# Side-chain replacements in a nanobody against a Planctomycetota thermonuclease

Target thermonuclease, possibly one domain of the protein: MFEYRARILRVIDGDTVEAEIDLGFRVSLRATLRLAGIDTPELRGPTRDAGRAATDYLELLLSKLAGPERQVTVRTQKDRTGKYGRYLADLVAGNRNLNEALVLAGHARPMED

Starting nanobody (VHH): QVQLQESGGGLVQPGGSLRLSCAASGFNISGVAMSWVRQAPGEGREWVSRITASPGTAYYADSVKGRFTIARDNVKNTLYLLMDSLKSDDTAVYYCARYGLDSKTRKWGMYWGQGTQVTVSS

Co-folded model of the target and the binder:
Amino acid sequence: MFEYRARILRVIDGDTVEAEIDLGFRVSLRATLRLAGIDTPELRGPTRDAGRAATDYLELLLSKLAGPERQVTVRTQKDRTGKYGRYLADLVAGNRNLNEALVLAGHARPMED
Amino acid sequence: QVQLQESGGGLVQPGGSLRLSCAASGFNISGVAMSWVRQAPGEGREWVSRITASPGTAYYADSVKGRFTIARDNVKNTLYLLMDSLKSDDTAVYYCARYGLDSKTRKWGMYWGQGTQVTVSS
């Protein structure tokens, strides 16, 4: 398991964010992160309202726990087998795992990746 | 520890009303999504309703939409299900439930109460 400091640039939906990840040595990576182990409703189609609620709740968590610069810790598990180049990650802010917080709040379901 | 205790069930005629209660202990109900689930005789468990963490958005199964209302009292740490226009198909044991993450195994599971029987018959 690897941990990196990162800044959340935008929330794409309830389980997907764009982040600037600090790799050290003044090197950063802009990447799309998929929140590991959870599933949120799609923003398009019949689940749109629930998907927006999940997206809004993740925004709320970041505003409350990650400060004005939206700094988080990114934990990766080196699961990079997908076609889309998205990294699977846990987001940690304010000593809380945000993936788990979304499930507990009812905005995400547990899912095998 | 997390405990959930349902009450308020009983025998009611079709068209009648009941209010179910779920007393929660070991956690603060305001910060956790809560669900009602039911199990009819010989059937699997069926999701009925869910309310997300406070302030909360309520969701309902199509079979109960418009007839049932989920509500939360954060002061009493109690979840409610208000059931109106009851039908024979609503006969079941009703459980309240929440997600829990086992700290040792890191596996998700559901915490359930013991349930309360609702019987709708003429």

The site centered on a target helix bearing Glu100, Val103, Leu104 and Ala105, and on the following loop with Gly106, His107 and Pro110. The nanobody's Ala33 and Ala53 made backbone-to-backbone hydrogen bonds with target Leu104 and Ala105, respectively. From CDR3, Arg106 formed a salt bridge with target Glu100, while Trp108 lay across target Glu100, Val103, Leu104 and Pro110. Numbering is sequential along each chain and follows no antibody scheme.

All structures and outcomes were computed, and none was confirmed by experiment. Each candidate was compared with the parent, the best design up to that point.

## S54F+Y99I

Ser54 in CDR2 had no steady contact with the target, and Tyr99 in CDR3 rested against target Val103. Replacing both gave a large predicted gain, and this candidate became the parent. Phe54 packed against target Leu60 and made a backbone hydrogen bond to target His107. Ile99 kept the Val103 contact, while binder Thr52 lost contact with target Gly106. Burial of the new aromatic ring is a plausible explanation, although neither replacement was tested alone.

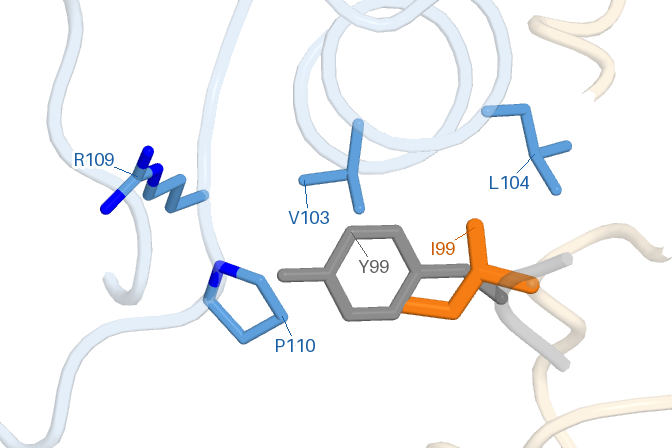
Y99I near target Val103, Leu104, Arg109 and Pro110, with the old side chain gray, the new one orange and target residues blue. Throughout, dashed lines are the polar contacts of just the one model drawn; the text goes by what most predictions agree on, which may be fewer bonds.

## A53I

Ala53 in CDR2 sat against target Tyr57 and Ala105, hydrogen-bonded to the latter's backbone. Isoleucine was computed to be strongly unfavorable. The same contacts survived, but the nanobody shifted on the target, which suggests that the larger side chain did not fit the original arrangement.

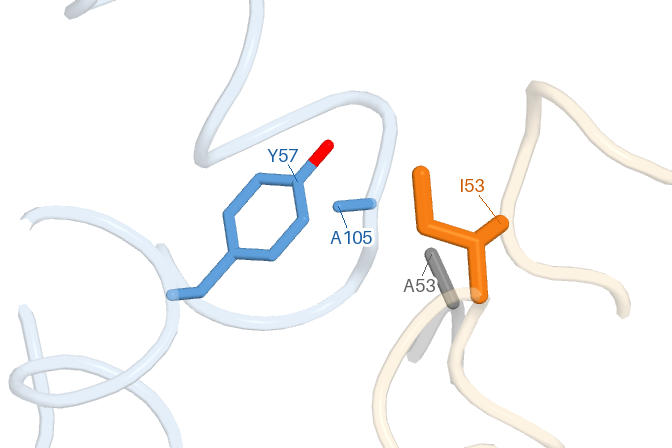
A53I beside target Tyr57 and Ala105.

## A53V

The same alanine, next to target Tyr57 and Ala105, was replaced with valine. The prediction was essentially unchanged, and the parent stayed. Val53 kept the hydrogen bond and packing with Ala105 but lost Tyr57. Binder Val32, Thr52 and Phe54 gained contacts with target Leu104, Gly106 and Tyr57, respectively. One carbon smaller than isoleucine, valine apparently fitted, although the added contacts brought no net benefit.

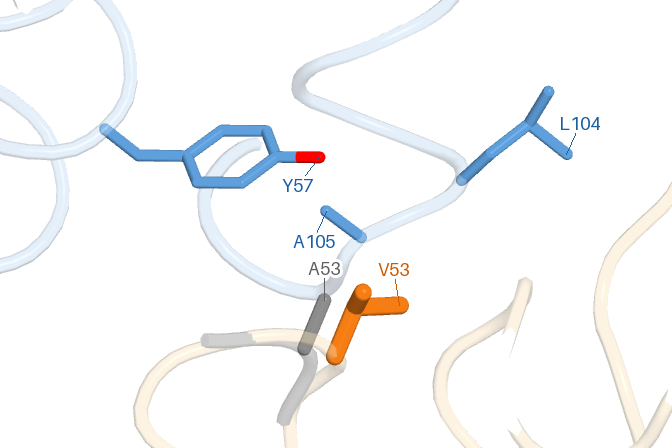
A53V with target Tyr57, Leu104 and Ala105.

## A53M

Methionine offered a long, flexible chain where Ala53 met target Tyr57 and Ala105. This candidate underperformed badly in silico and could not be placed reliably on the target. Together with the isoleucine and valine results, this points to a size limit at a position whose backbone lies close to the target.

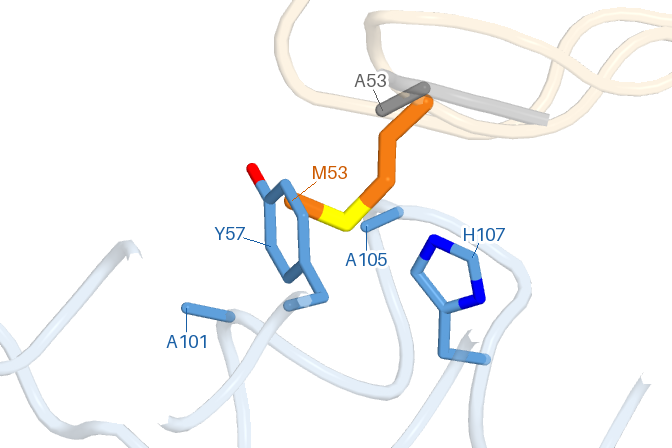
A53M laid onto the parent's pose, near target Tyr57, Ala101, Ala105 and His107.

## F54S+L101K

Phe54 touched target Leu60 and made a backbone hydrogen bond to target His107, while Leu101 in CDR3 leaned on target Glu100. Exchanging them for serine and lysine produced a large predicted loss. No dependable model of the complex emerged. Both replacements removed nonpolar surface, and either could have been responsible.

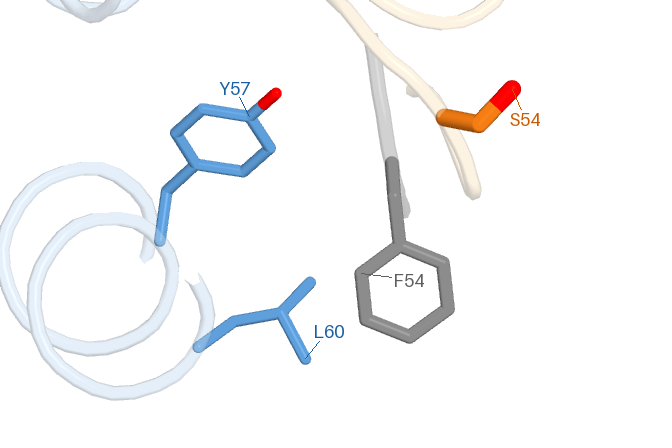
F54S superimposed on the parent's pose, with target Tyr57 and Leu60.

## F54Y+I99R

This candidate added a hydroxyl to Phe54, the partner of target Leu60 and His107, and put arginine in place of Ile99, which touched target Val103. The pair was computed to be about neutral and was not carried forward. Tyr54 only grazed target Tyr57, Arg99 packed against target Pro110, and binder Thr52 regained target Gly106. The new contacts may have offset those lost, but the separate effects were unresolved.

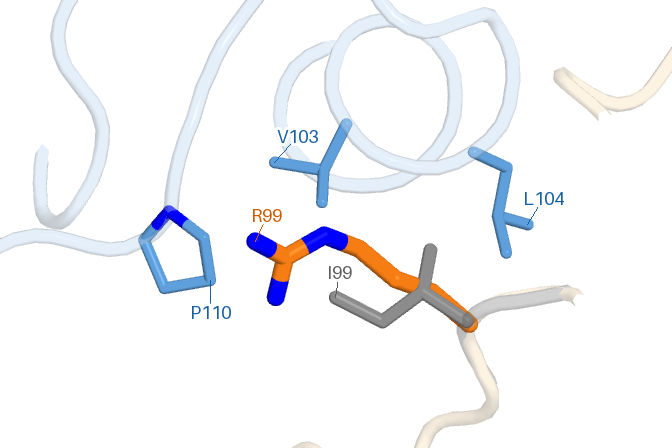
I99R near target Val103, Leu104 and Pro110.

## L101K

Here Leu101, which lay against target Glu100, was the only residue replaced. Lysine was computed to be highly unfavorable, and the nanobody's placement became uncertain. A positive charge near glutamate might look attractive, but leucine probably supplied nonpolar packing that lysine, costly to strip of water, could not. This replacement was sufficient to explain the loss with F54S+L101K, leaving the effect of F54S unknown.

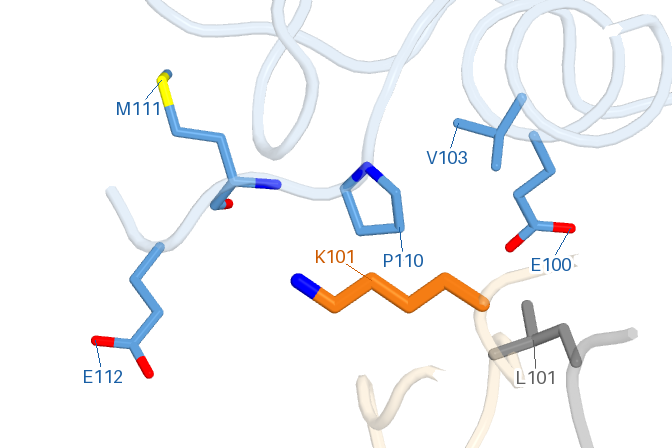
L101K laid onto the parent's pose, among target Glu100, Val103, Pro110, Met111 and Glu112.

## V32H

Val32 in CDR1 made only glancing contact with target Leu104 and Ala105. A large predicted loss followed its replacement with histidine. There was no trustworthy pose from which to read a cause. The larger, more polar ring may have disturbed CDR1 next to the hydrogen bond made by binder Ala33.

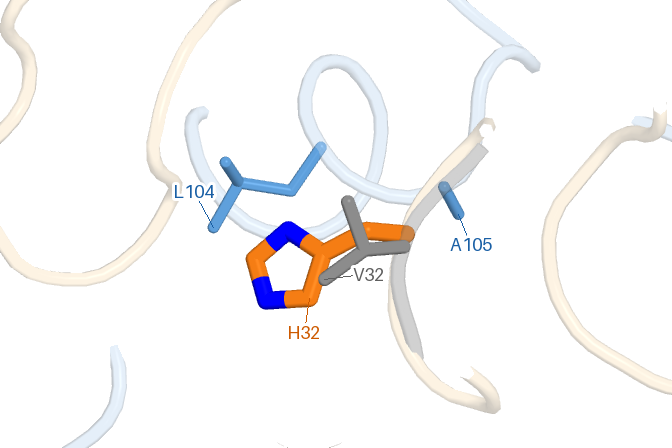
V32H overlaid on the parent's pose, beside target Leu104 and Ala105.

## T52L

Thr52 in CDR2 rested on target His107. The leucine candidate outperformed the parent in silico and took its place. Leu52 packed against target Gly106, and binder Phe54 added a contact with target Tyr57. Glycine leaves its backbone accessible, and leucine may have covered that surface better while helping the nearby ring settle.

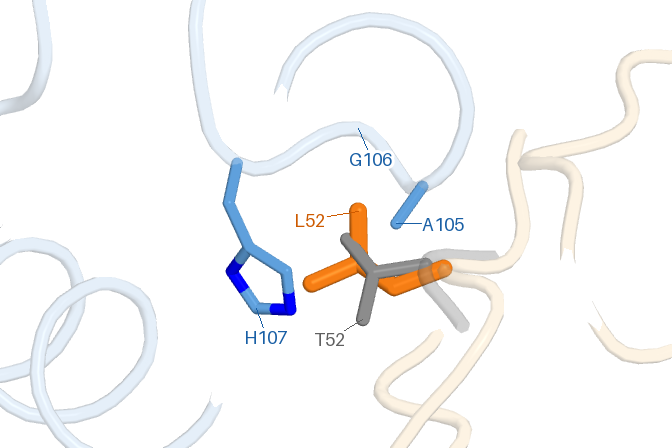
T52L with target Ala105, Gly106 and His107.

## R50Y+F54H

In the new parent, Arg50 of CDR2 brushed target Gly106, and Phe54 contacted target Tyr57, Leu60 and His107. Tyrosine and histidine at these positions were computed to be very unfavorable together. The complex could not be modelled with confidence. Losing arginine's reach or making the ring at position 54 more polar could each have contributed.

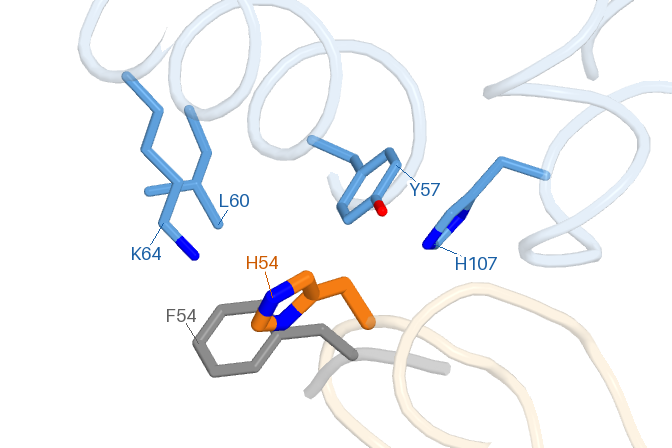
F54H laid onto the parent's pose, near target Tyr57, Leu60, Lys64 and His107.

## I99R

Ile99 now touched target Val103, Leu104 and Pro110. Arginine, introduced alone this time, made little predicted difference, so isoleucine stayed. Arg99 retained only the Pro110 contact. Its long aliphatic stem may have been an adequate substitute for a hydrophobic side chain.

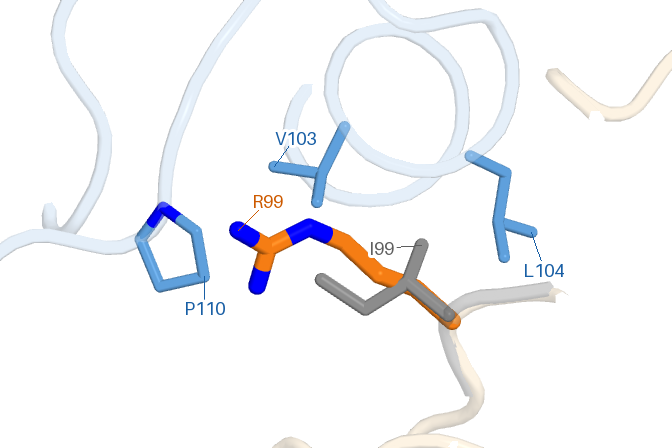
I99R alongside target Val103, Leu104 and Pro110.

## R98V

Arg98, at the base of CDR3, had marginal contact with target Leu104. The valine candidate matched the parent in silico and was set aside. Val98 had no persistent target contact, and binder Ile99 lost its packing with target Val103. The arginine seems to have contributed little to recognition.

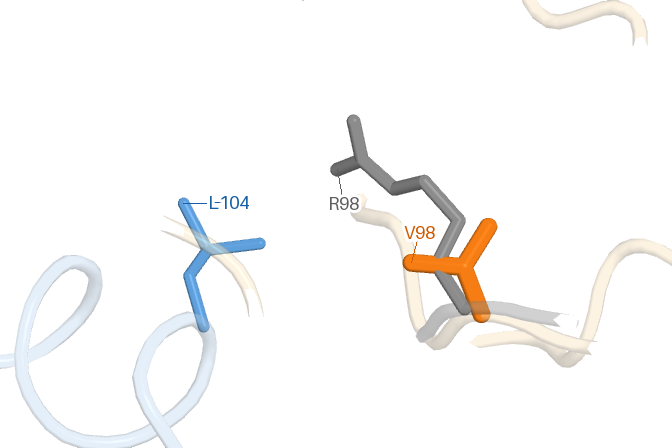
R98V near target Leu104.

## P55D

Pro55 in CDR2 lightly touched target His107. Aspartate brought a large predicted loss. Asp55 found no steady partner and the nanobody shifted: Phe54 lost its packing with target Leu60 and its hydrogen bond to target His107, and Arg106 lost its salt bridge with target Glu100. Proline's restricted backbone may have held CDR2 in shape, although the new charge could also have mattered.

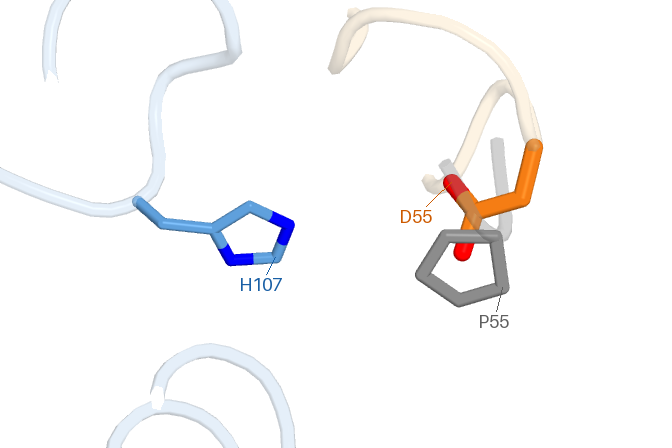
P55D beside target His107.

## I99S

Serine placed a short, polar side chain where Ile99 met target Val103, Leu104 and Pro110. This candidate underperformed by a wide margin in silico. Ser99 scarcely reached Val103 and Leu104. Since arginine had been tolerated, the likely problem was too little side chain to cover the nonpolar patch, more than polarity itself.

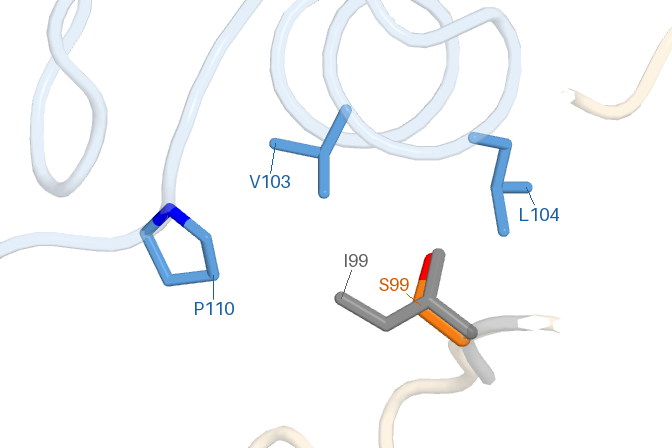
I99S with target Val103, Leu104 and Pro110.

## G31E

Gly31 in CDR1 just skimmed target Leu104 and Ala105. Glutamate was computed to be favorable and was carried forward into the parent. Glu31 formed a salt bridge with target Arg96. The gain probably came from reaching a complementary charge that glycine, with no side chain, could not engage.

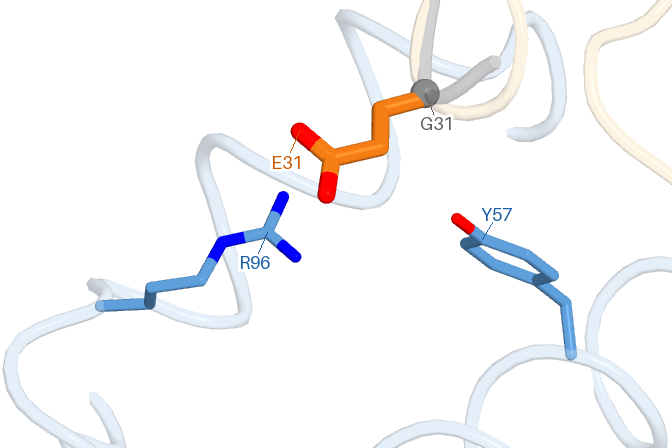
G31E near target Tyr57 and Arg96.

## R50N

In this parent, Arg50 donated a hydrogen bond to the backbone of target Gly106. Asparagine gave a predicted loss and was not kept. Asn50 made no lasting contact with the target. Its amide can also donate hydrogen bonds, but the side chain was presumably too short to span the gap.

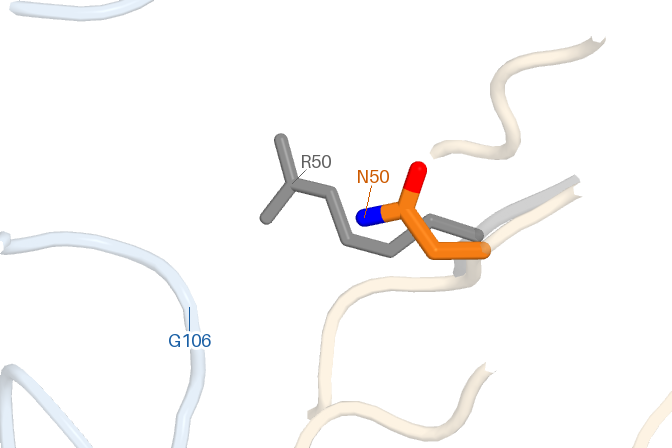
R50N with target Gly106.

## R98K

Lysine preserved the positive charge of Arg98, which lay at the fringe of target Leu104. The computed effect was negligible, and the parent was retained. Like valine before it, Lys98 did not steadily engage the target, consistent with a peripheral role for this position.

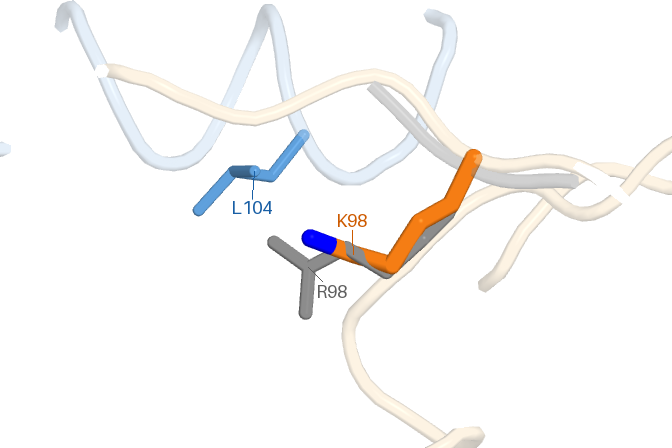
R98K beside target Leu104.

## G31E+T52L+S54F+Y99I

The best design overall combined these four replacements. It far outperformed the starting nanobody in silico, and its interface was predicted with confidence.

Final nanobody: QVQLQESGGGLVQPGGSLRLSCAASGFNISEVAMSWVRQAPGEGREWVSRILAFPGTAYYADSVKGRFTIARDNVKNTLYLLMDSLKSDDTAVYYCARIGLDSKTRKWGMYWGQGTQVTVSS

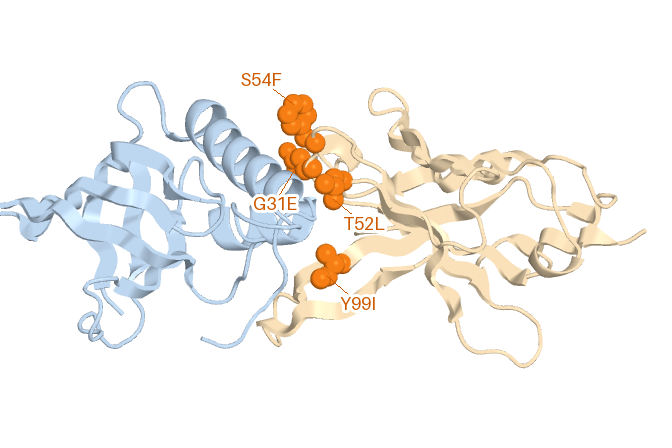
The final complex, with the target pale blue, the nanobody pale orange and the side chains that differ from the start as orange spheres.

## What the target asks of a binder

The predictions favored a nanobody that held the end of the target helix through backbone hydrogen bonds from Ala33 and Ala53 and surrounded them with nonpolar packing. In CDR3, Ile99 and Trp108 covered target Val103, Leu104 and Pro110, while Leu101 lay against target Glu100. Position 99 needed a substantial side chain, with arginine serving about as well as isoleucine. In CDR2, the favored arrangement had leucine at 52 over target Gly106, alanine or valine at 53, and an aromatic ring at 54 by target Tyr57 and Leu60, although the ring's contribution was never isolated.

Long polar side chains completed the modelled interface. Binder Glu31 paired with target Arg96, Arg50 reached the backbone of target Gly106, and Arg106 paired with target Glu100. The roles of binder Ala33, Arg106 and Trp108 rested on contacts alone, since none was replaced.

On the binder, the predictions argued against isoleucine or methionine at 53, serine at 99, lysine at 101 and the shorter asparagine at 50. Sparse contact did not mean that a position was free to vary: Arg98 accepted valine or lysine, but histidine for Val32 and aspartate for Pro55 each carried a large predicted cost.